# Designing a minibinder for a Zn-ribbon domain-containing OB-fold protein

The target is a Zn-ribbon domain-containing OB-fold protein from an Actinomycetes bacterium.

Target sequence: MDPAAREFYRRLAEDGSLATTRCETCRRTSFPPRVRCPGCGAPQEWVELPRRGRLHAFTTQETAARFRAPAVLALTELGEAVLPGIVNAPYESLAIGQEVHVELRREPETGLTLLGFEPA

Starting binder: QSFIERVEKAIKELEETGEKTEEILKIFNFAYARVIYGVLLGIPLSIADELGKGIKISKKSPPKNVIEIGKYFLETLKDYYLENQ

A model of the two together, with the target as the first chain:
Amino acid sequence: MDPAAREFYRRLAEDGSLATTRCETCRRTSFPPRVRCPGCGAPQEWVELPRRGRLHAFTTQETAARFRAPAVLALTELGEAVLPGIVNAPYESLAIGQEVHVELRREPETGLTLLGFEPA
Amino acid sequence: QSFIERVEKAIKELEETGEKTEEILKIFNFAYARVIYGVLLGIPLSIADELGKGIKISKKSPPKNVIEIGKYFLETLKDYYLENQ
Repeated sequence: MDPAAREFYRRLAEDGSLATTRCETCRRTSFPPRVRCPGCGAPQEWVELPRRGRLHAFTTQETAARFRAPAVLALTELGEAVLPGIVNAPYESLAIGQEVHVELRREPETGLTLLGFEPA
Repeated sequence: QSFIERVEKAIKELEETGEKTEEILKIFNFAYARVIYGVLLGIPLSIADELGKGIKISKKSPPKNVIEIGKYFLETLKDYYLENQ
């Protein structure tokens, strides 16, 4: 596993911290976190993300490999970053721009804490 | 043609035609699997691709902002896999 990905899950599970990386030079915040800025190669710092955000995009998977299906996968804006996760709500109840909050889930096969989202 | 180039082409085709064809959505399923399982969970790409075969996107519940989904996956794959070539 990539070191930045391992640190993300460690912070989430052990410290209750939802964080990603921001470039120290160009100040761009992105997800997934990286040790070095993908744009300029500079070192990055860890920054806390808000636990509330807005649905940016979503789709329904009728079948899925590692989680209960059918499931809604979303991209959610959390502050300056966009993060993927499973939305615990019916597709028909959701709209782009809708406010949601982070709901953490444990992935059974890896034991990792994963991102989920709930309607506000 | 590389997988990243296939994703780029699929996004452009979707932007130009507006049609969510089975082939475009299948490419997006493989991109999703590589990002979630490969990049985020560290699963080998051959296994991530096999997991992607099991994904079926709902026709009754069509994707919202699907182009944004494709672009997010494209940028993530470029950041992780083009740097390592």

All structures and binding outcomes here are computational estimates, and none has been measured.

1. What do Leu40Met and Pro62Ser do to the starting binder? Predicted affinity stays about level, so the start remains the running best. In the binder's second helix, Leu40 rests against target Phe31 and Pro32, while methionine keeps only Phe31. At loop position 62, serine preserves proline's backbone hydrogen bond to target Tyr91, a bond that needs no particular side chain.

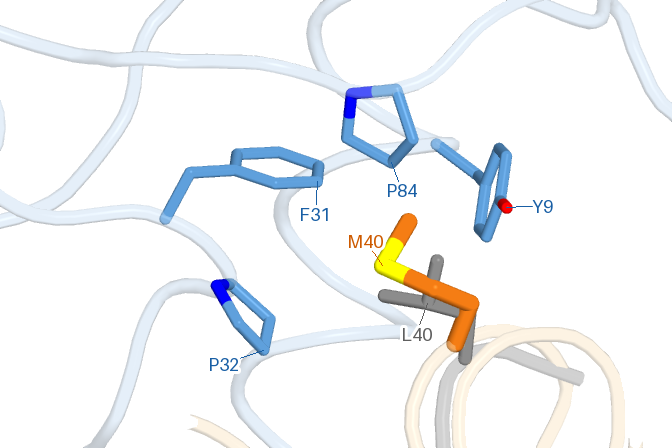
Leu40Met beside target Tyr9, Phe31, Pro32 and Pro84, with the old side chain gray, the new one orange and target residues blue. Each close-up shows one of several predicted models, with close polar atoms joined by dashes; a bond that most other predictions lack is treated as absent in the text.

2. How does the binder fare with Pro62Asn and Glu83Val? Computed binding goes up sharply, and this variant becomes the running best. Asn62 only grazes target Tyr91, losing the backbone hydrogen bond. Near the binder's C-terminus, Val83 gives up glutamate's salt bridge with target Arg34. These losses do not explain the gain, and this variant alone cannot show which mutation is responsible.

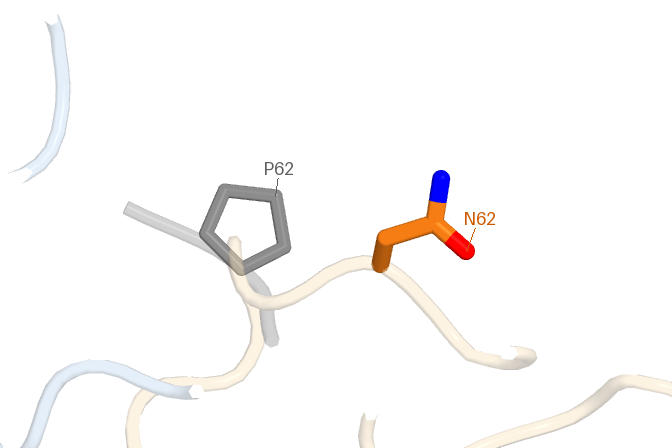
Pro62Asn, with the old binder laid onto the new pose and no target residue near enough to draw.

3. What follows from Ser61Thr together with Phe73Leu? The variant scores far below the running best and is dropped. The binder's loop residue Ser61 touches target Thr59 and hydrogen-bonds to the backbone of Thr60, whereas threonine bonds to Tyr91 instead. In the binder's fourth helix, Phe73 meets target Leu73, which the smaller leucine no longer reaches. Binder Gly54 and Lys56 also lose backbone bonds to the target. Either mutation could be loosening the fit along this edge.

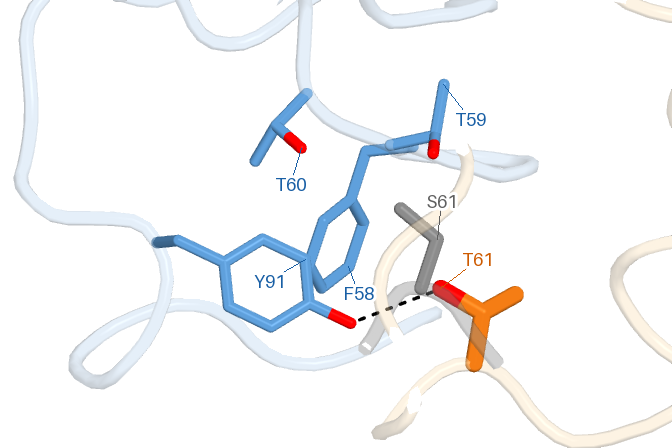
Ser61Thr with target Phe58, Thr59, Thr60 and Tyr91.

4. What happens with Ile43Asp and Lys56His, both in binder loops? Predicted affinity decreases steeply, and neither is kept. Ile43 only brushes target Thr110, while aspartate forms a salt bridge with target Arg66. His56 still pairs with the target backbone but loses lysine's salt bridge and side-chain contact with Glu62. The shorter, mostly neutral histidine may be a poor partner for that acid, though the two mutations are not separated.

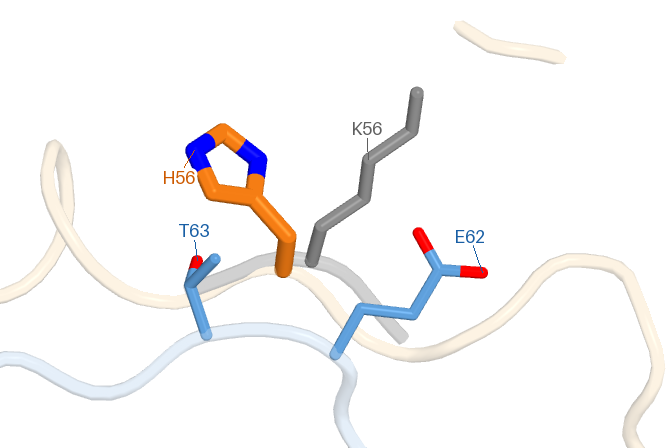
Lys56His with target Glu62 and Thr63.

5. What is the effect of Leu41Tyr and Ile43Tyr? Computed binding hardly moves, so the running best stands. Leu41, in the binder's second helix, lies against target Leu112 and Leu114. Tyrosine keeps both and adds Phe67, while Tyr43 makes fuller contact with target Thr110 than isoleucine does. The two rings are accommodated, but touching more of the target brings no net benefit.

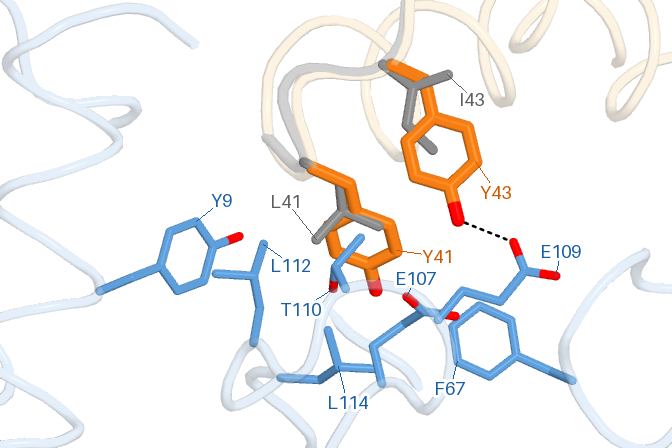
Leu41Tyr and Ile43Tyr near target Tyr9, Phe67, Thr110, Leu112 and Leu114.

6. How do Val39Pro and Leu41Phe compare with the running best? The pair is far inferior by the score and is discarded. Pro39 sits against target Pro32, which valine only skims. Phe41 adds target Tyr9 to leucine's contacts, but neighboring binder Leu40 loses its backbone hydrogen bond to that tyrosine. Proline lacks a backbone NH and may strain the helix, or the new ring may disturb the fit at Tyr9.

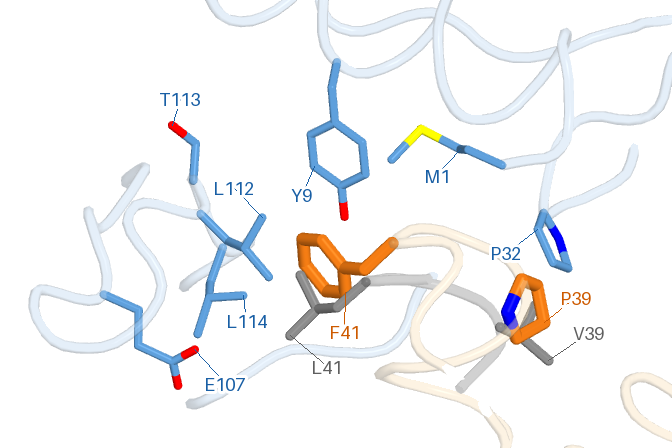
Val39Pro and Leu41Phe near target Tyr9, Pro32, Leu112 and Leu114.

7. What does Val66Ala do in the binder's fourth helix? Computed binding goes down a long way, and valine stays. Val66 rests on target Thr59, while alanine has no lasting contact. The pose shifts, and binder Gly54, Ser58 and Ser61 lose hydrogen bonds to the backbone of target Ala65 and Thr60. Valine's branched side chain probably acts as a prop that keeps the neighboring binder segment aligned with the target.

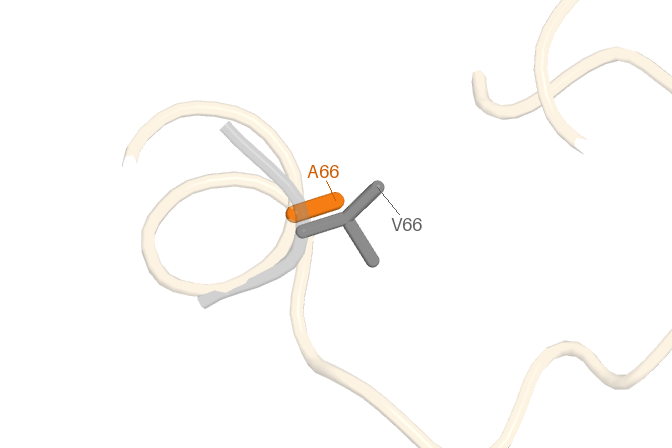
Val66Ala, with the old binder laid onto the new pose and no target residue within drawing range.

8. What about Leu41Phe by itself? Predicted affinity decreases greatly, so leucine is retained. The ring again adds target Tyr9 to Leu112 and Leu114, and binder Leu40 again loses its bond to Tyr9. This mutation is therefore enough for a large drop without Val39Pro. Bulk alone seems an unlikely cause, since tyrosine is tolerated here alongside Tyr43. Placement may matter, as that ring reaches target Phe67 instead of Tyr9.

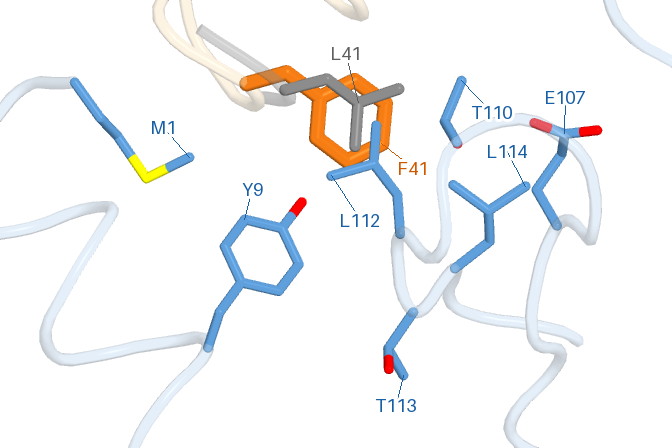
Leu41Phe among target Tyr9, Thr110, Leu112, Thr113 and Leu114.

9. And if Leu41Phe is combined with Gly54Leu? This variant also scores well below the running best and is set aside. Phe41 touches target Tyr9, Leu112, Thr113 and Leu114. In the binder's third helix, Leu54 trades glycine's backbone hydrogen bond with target Ala65 for nonpolar contact with the same residue. Because Phe41 is already costly alone, the effect of Leu54 is unclear, beyond its failure to compensate.

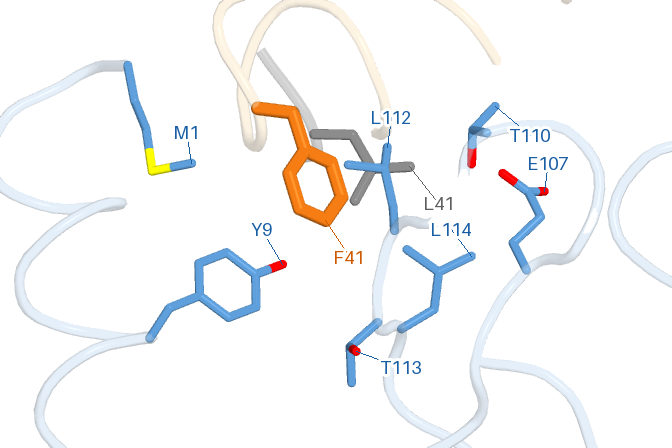
Leu41Phe with target Met1, Tyr9, Leu112, Thr113 and Leu114.

10. What comes of Asp79Met, late in the binder's fourth helix? Computed binding goes down heavily, and aspartate stays. Both residues touch target Pro38 and make a backbone hydrogen bond to Arg34. Farther away, binder Tyr72 switches its hydrogen bond from the backbone of target Phe31 to that of Val82. The contacts offer no clear explanation, though a negative charge may be useful near Arg34.

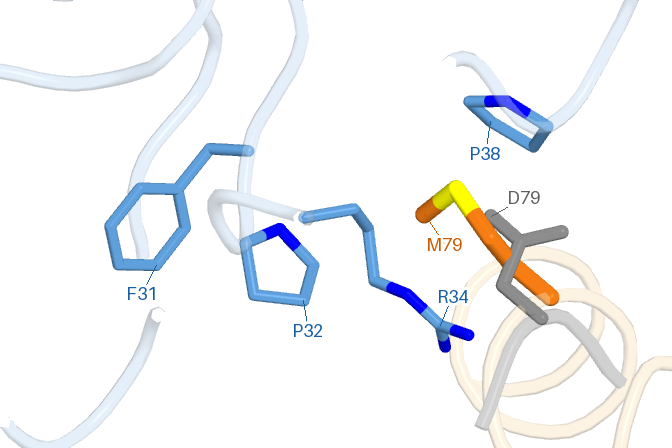
Asp79Met with target Phe31, Pro32, Arg34 and Pro38.

11. How does Tyr32Ser turn out? It is much inferior by the score and is not carried forward. From the binder's second helix, Tyr32 lies against target Gln61 and Leu73, and serine holds neither. Binder Gly54 also loses its backbone bond to target Ala65. Serine is probably too short to span the gap to the target's strands.

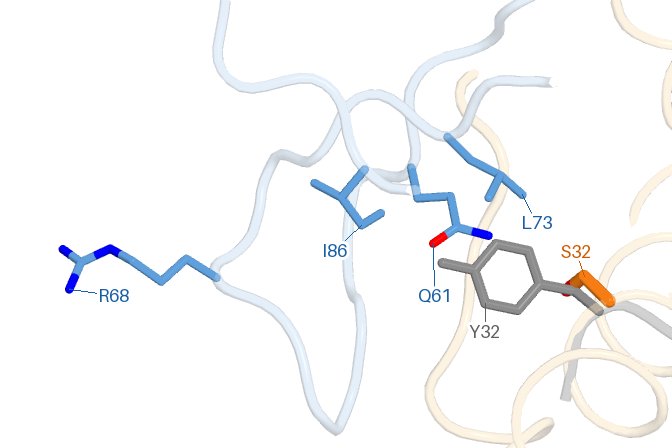
Tyr32Ser with target Gln61, Arg68, Leu73 and Ile86.

12. What do Tyr32Glu and Glu75Lys do together? Predicted affinity increases, making this variant the running best. Glu32 keeps tyrosine's contact with target Leu73 and now hydrogen-bonds to Gln61, suggesting that reach matters more here than an aromatic ring. In the binder's fourth helix, Glu75 has no consistent partner, and lysine puts a positive charge near target Arg28, which would normally be unfavorable. Glu32 is the more plausible contributor, but neither mutation is tested alone.

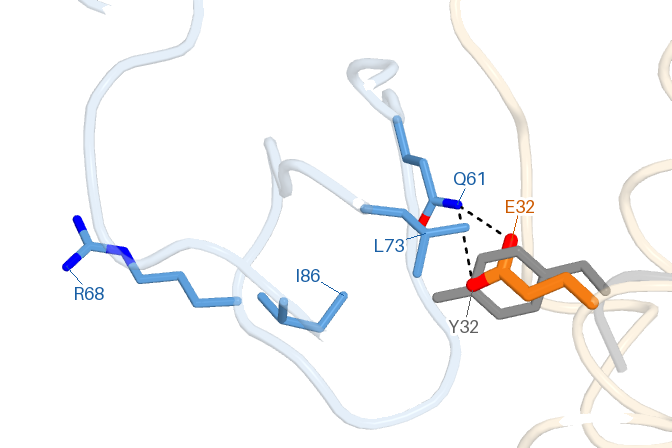
Tyr32Glu with target Gln61, Arg68, Leu73 and Ile86.

13. What happens when Asn62Pro and Val83Glu restore two starting residues? The variant scores far below the running best, and both are rejected. Pro62 regains the backbone bond to target Tyr91. Glu83 exchanges valine's contact with target Pro38, present in the running best, for a salt bridge with Arg34. However, the pose shifts: binder Ile36 leaves target Pro84, Leu40 leaves Pro32, and Lys56 loses its backbone bond to Glu62. The recovered bonds apparently do not make up for this rearrangement.

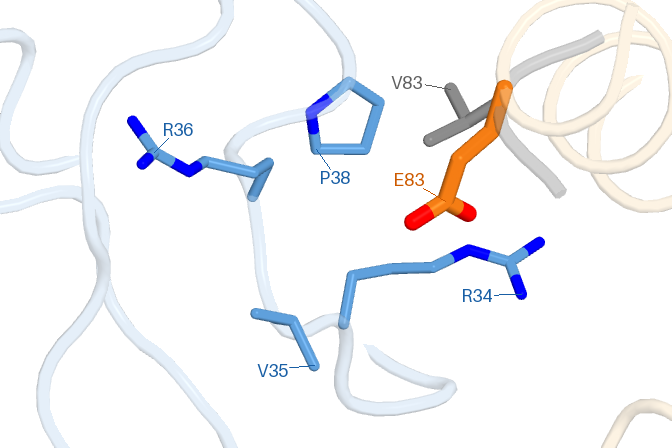
Val83Glu with target Arg34, Val35, Arg36 and Pro38.

14. What does Val83Glu do alone? Computed binding is essentially unchanged, and the running best keeps valine. Glutamate gives up target Pro38 and this time finds no regular partner. Position 83 thus seems permissive, which points to Pro62, alone or in combination, as the source of the previous drop.

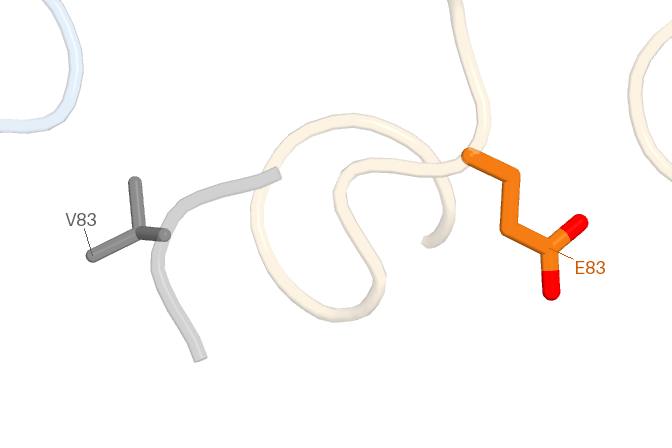
Val83Glu, with the old binder laid onto the new pose and no target residue close enough to show.

15. How does Asn62Pro fare alongside Gly70Ala? Predicted affinity decreases sharply, so neither is adopted. Both residues at position 62 only graze target Tyr91, and neither residue at position 70, in the fourth helix, engages the target. Yet binder Ile36 again leaves target Pro84, and Lys56 loses its salt bridge with Glu62. Ala70 may contribute, but the repeated drop suggests that Pro62 constrains the loop unfavorably. Simply removing proline may not suffice, since Ser62 brings no gain when paired with Met40.

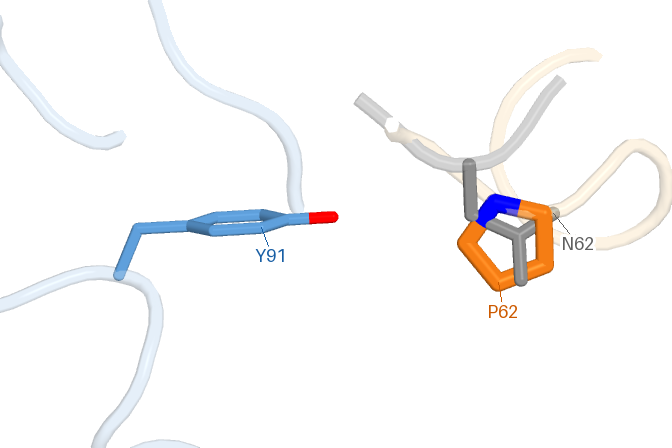
Asn62Pro beside target Tyr91.

16. What is the result of Tyr80Thr, at the end of the binder's fourth helix? Computed binding goes up, and the variant becomes the running best. Tyrosine leans against target Arg34, whereas threonine hydrogen-bonds to it. Binder Thr76 also gains a backbone hydrogen bond to that arginine. A compact polar side chain appears to let Arg34 settle against the helix.

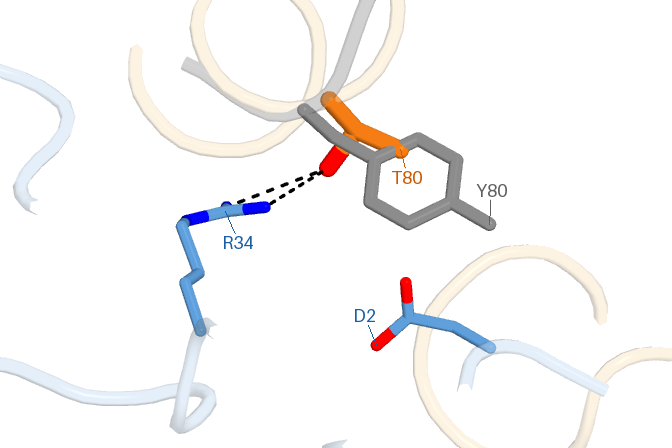
Tyr80Thr with target Asp2 and Arg34.

This last variant is the best overall. It carries Tyr32Glu, Pro62Asn, Glu75Lys, Tyr80Thr and Glu83Val, and scores far above the start, with a confidently predicted interface.

Final binder: QSFIERVEKAIKELEETGEKTEEILKIFNFAEARVIYGVLLGIPLSIADELGKGIKISKKSNPKNVIEIGKYFLKTLKDTYLVNQ

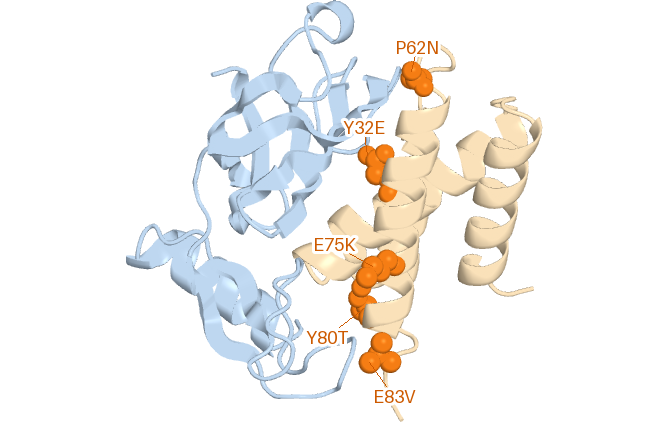
The whole final complex, with the target pale blue, the binder pale orange and side chains that differ from the start as orange spheres.

What does this target want from a binder? The predictions favor close pairing with the target's strand and loop from Phe58 to Thr63. Binder Gly54, Lys56, Ser58, Ser61 and Asn65 supply the hydrogen bonds, with Lys56 and Lys60 matching the charges of target Glu62 and Glu92. Branched, nonpolar Val66 appears to support this arrangement at target Thr59. Asparagine is favored over proline at binder position 62, perhaps for loop shape, although it is never changed alone.

The modelled nonpolar interface sets binder Leu41 against target Leu112 and Leu114, Leu40 against Phe31 and Pro32, and Phe73 against Leu73. Binder Ile36, Ile69 and Tyr72 cover the patch around target Leu75, Val82 and Pro84, but no variant tests them. Binder position 32 seems to need a side chain long enough to reach target Gln61 and Leu73, such as glutamate. Near target Arg34, the predictions favor aspartate at binder position 79 and small, polar threonine at 80, while position 83 accepts valine or glutamate.

The predictions argue against shrinking binder position 32 to serine or 66 to alanine, and against phenylalanine at 41 or methionine at 79. The pairs Ser61Thr with Phe73Leu and Ile43Asp with Lys56His are also disfavored. An added ring contact or salt bridge does not by itself raise predicted affinity, so judge each one by what happens to the rest of the interface.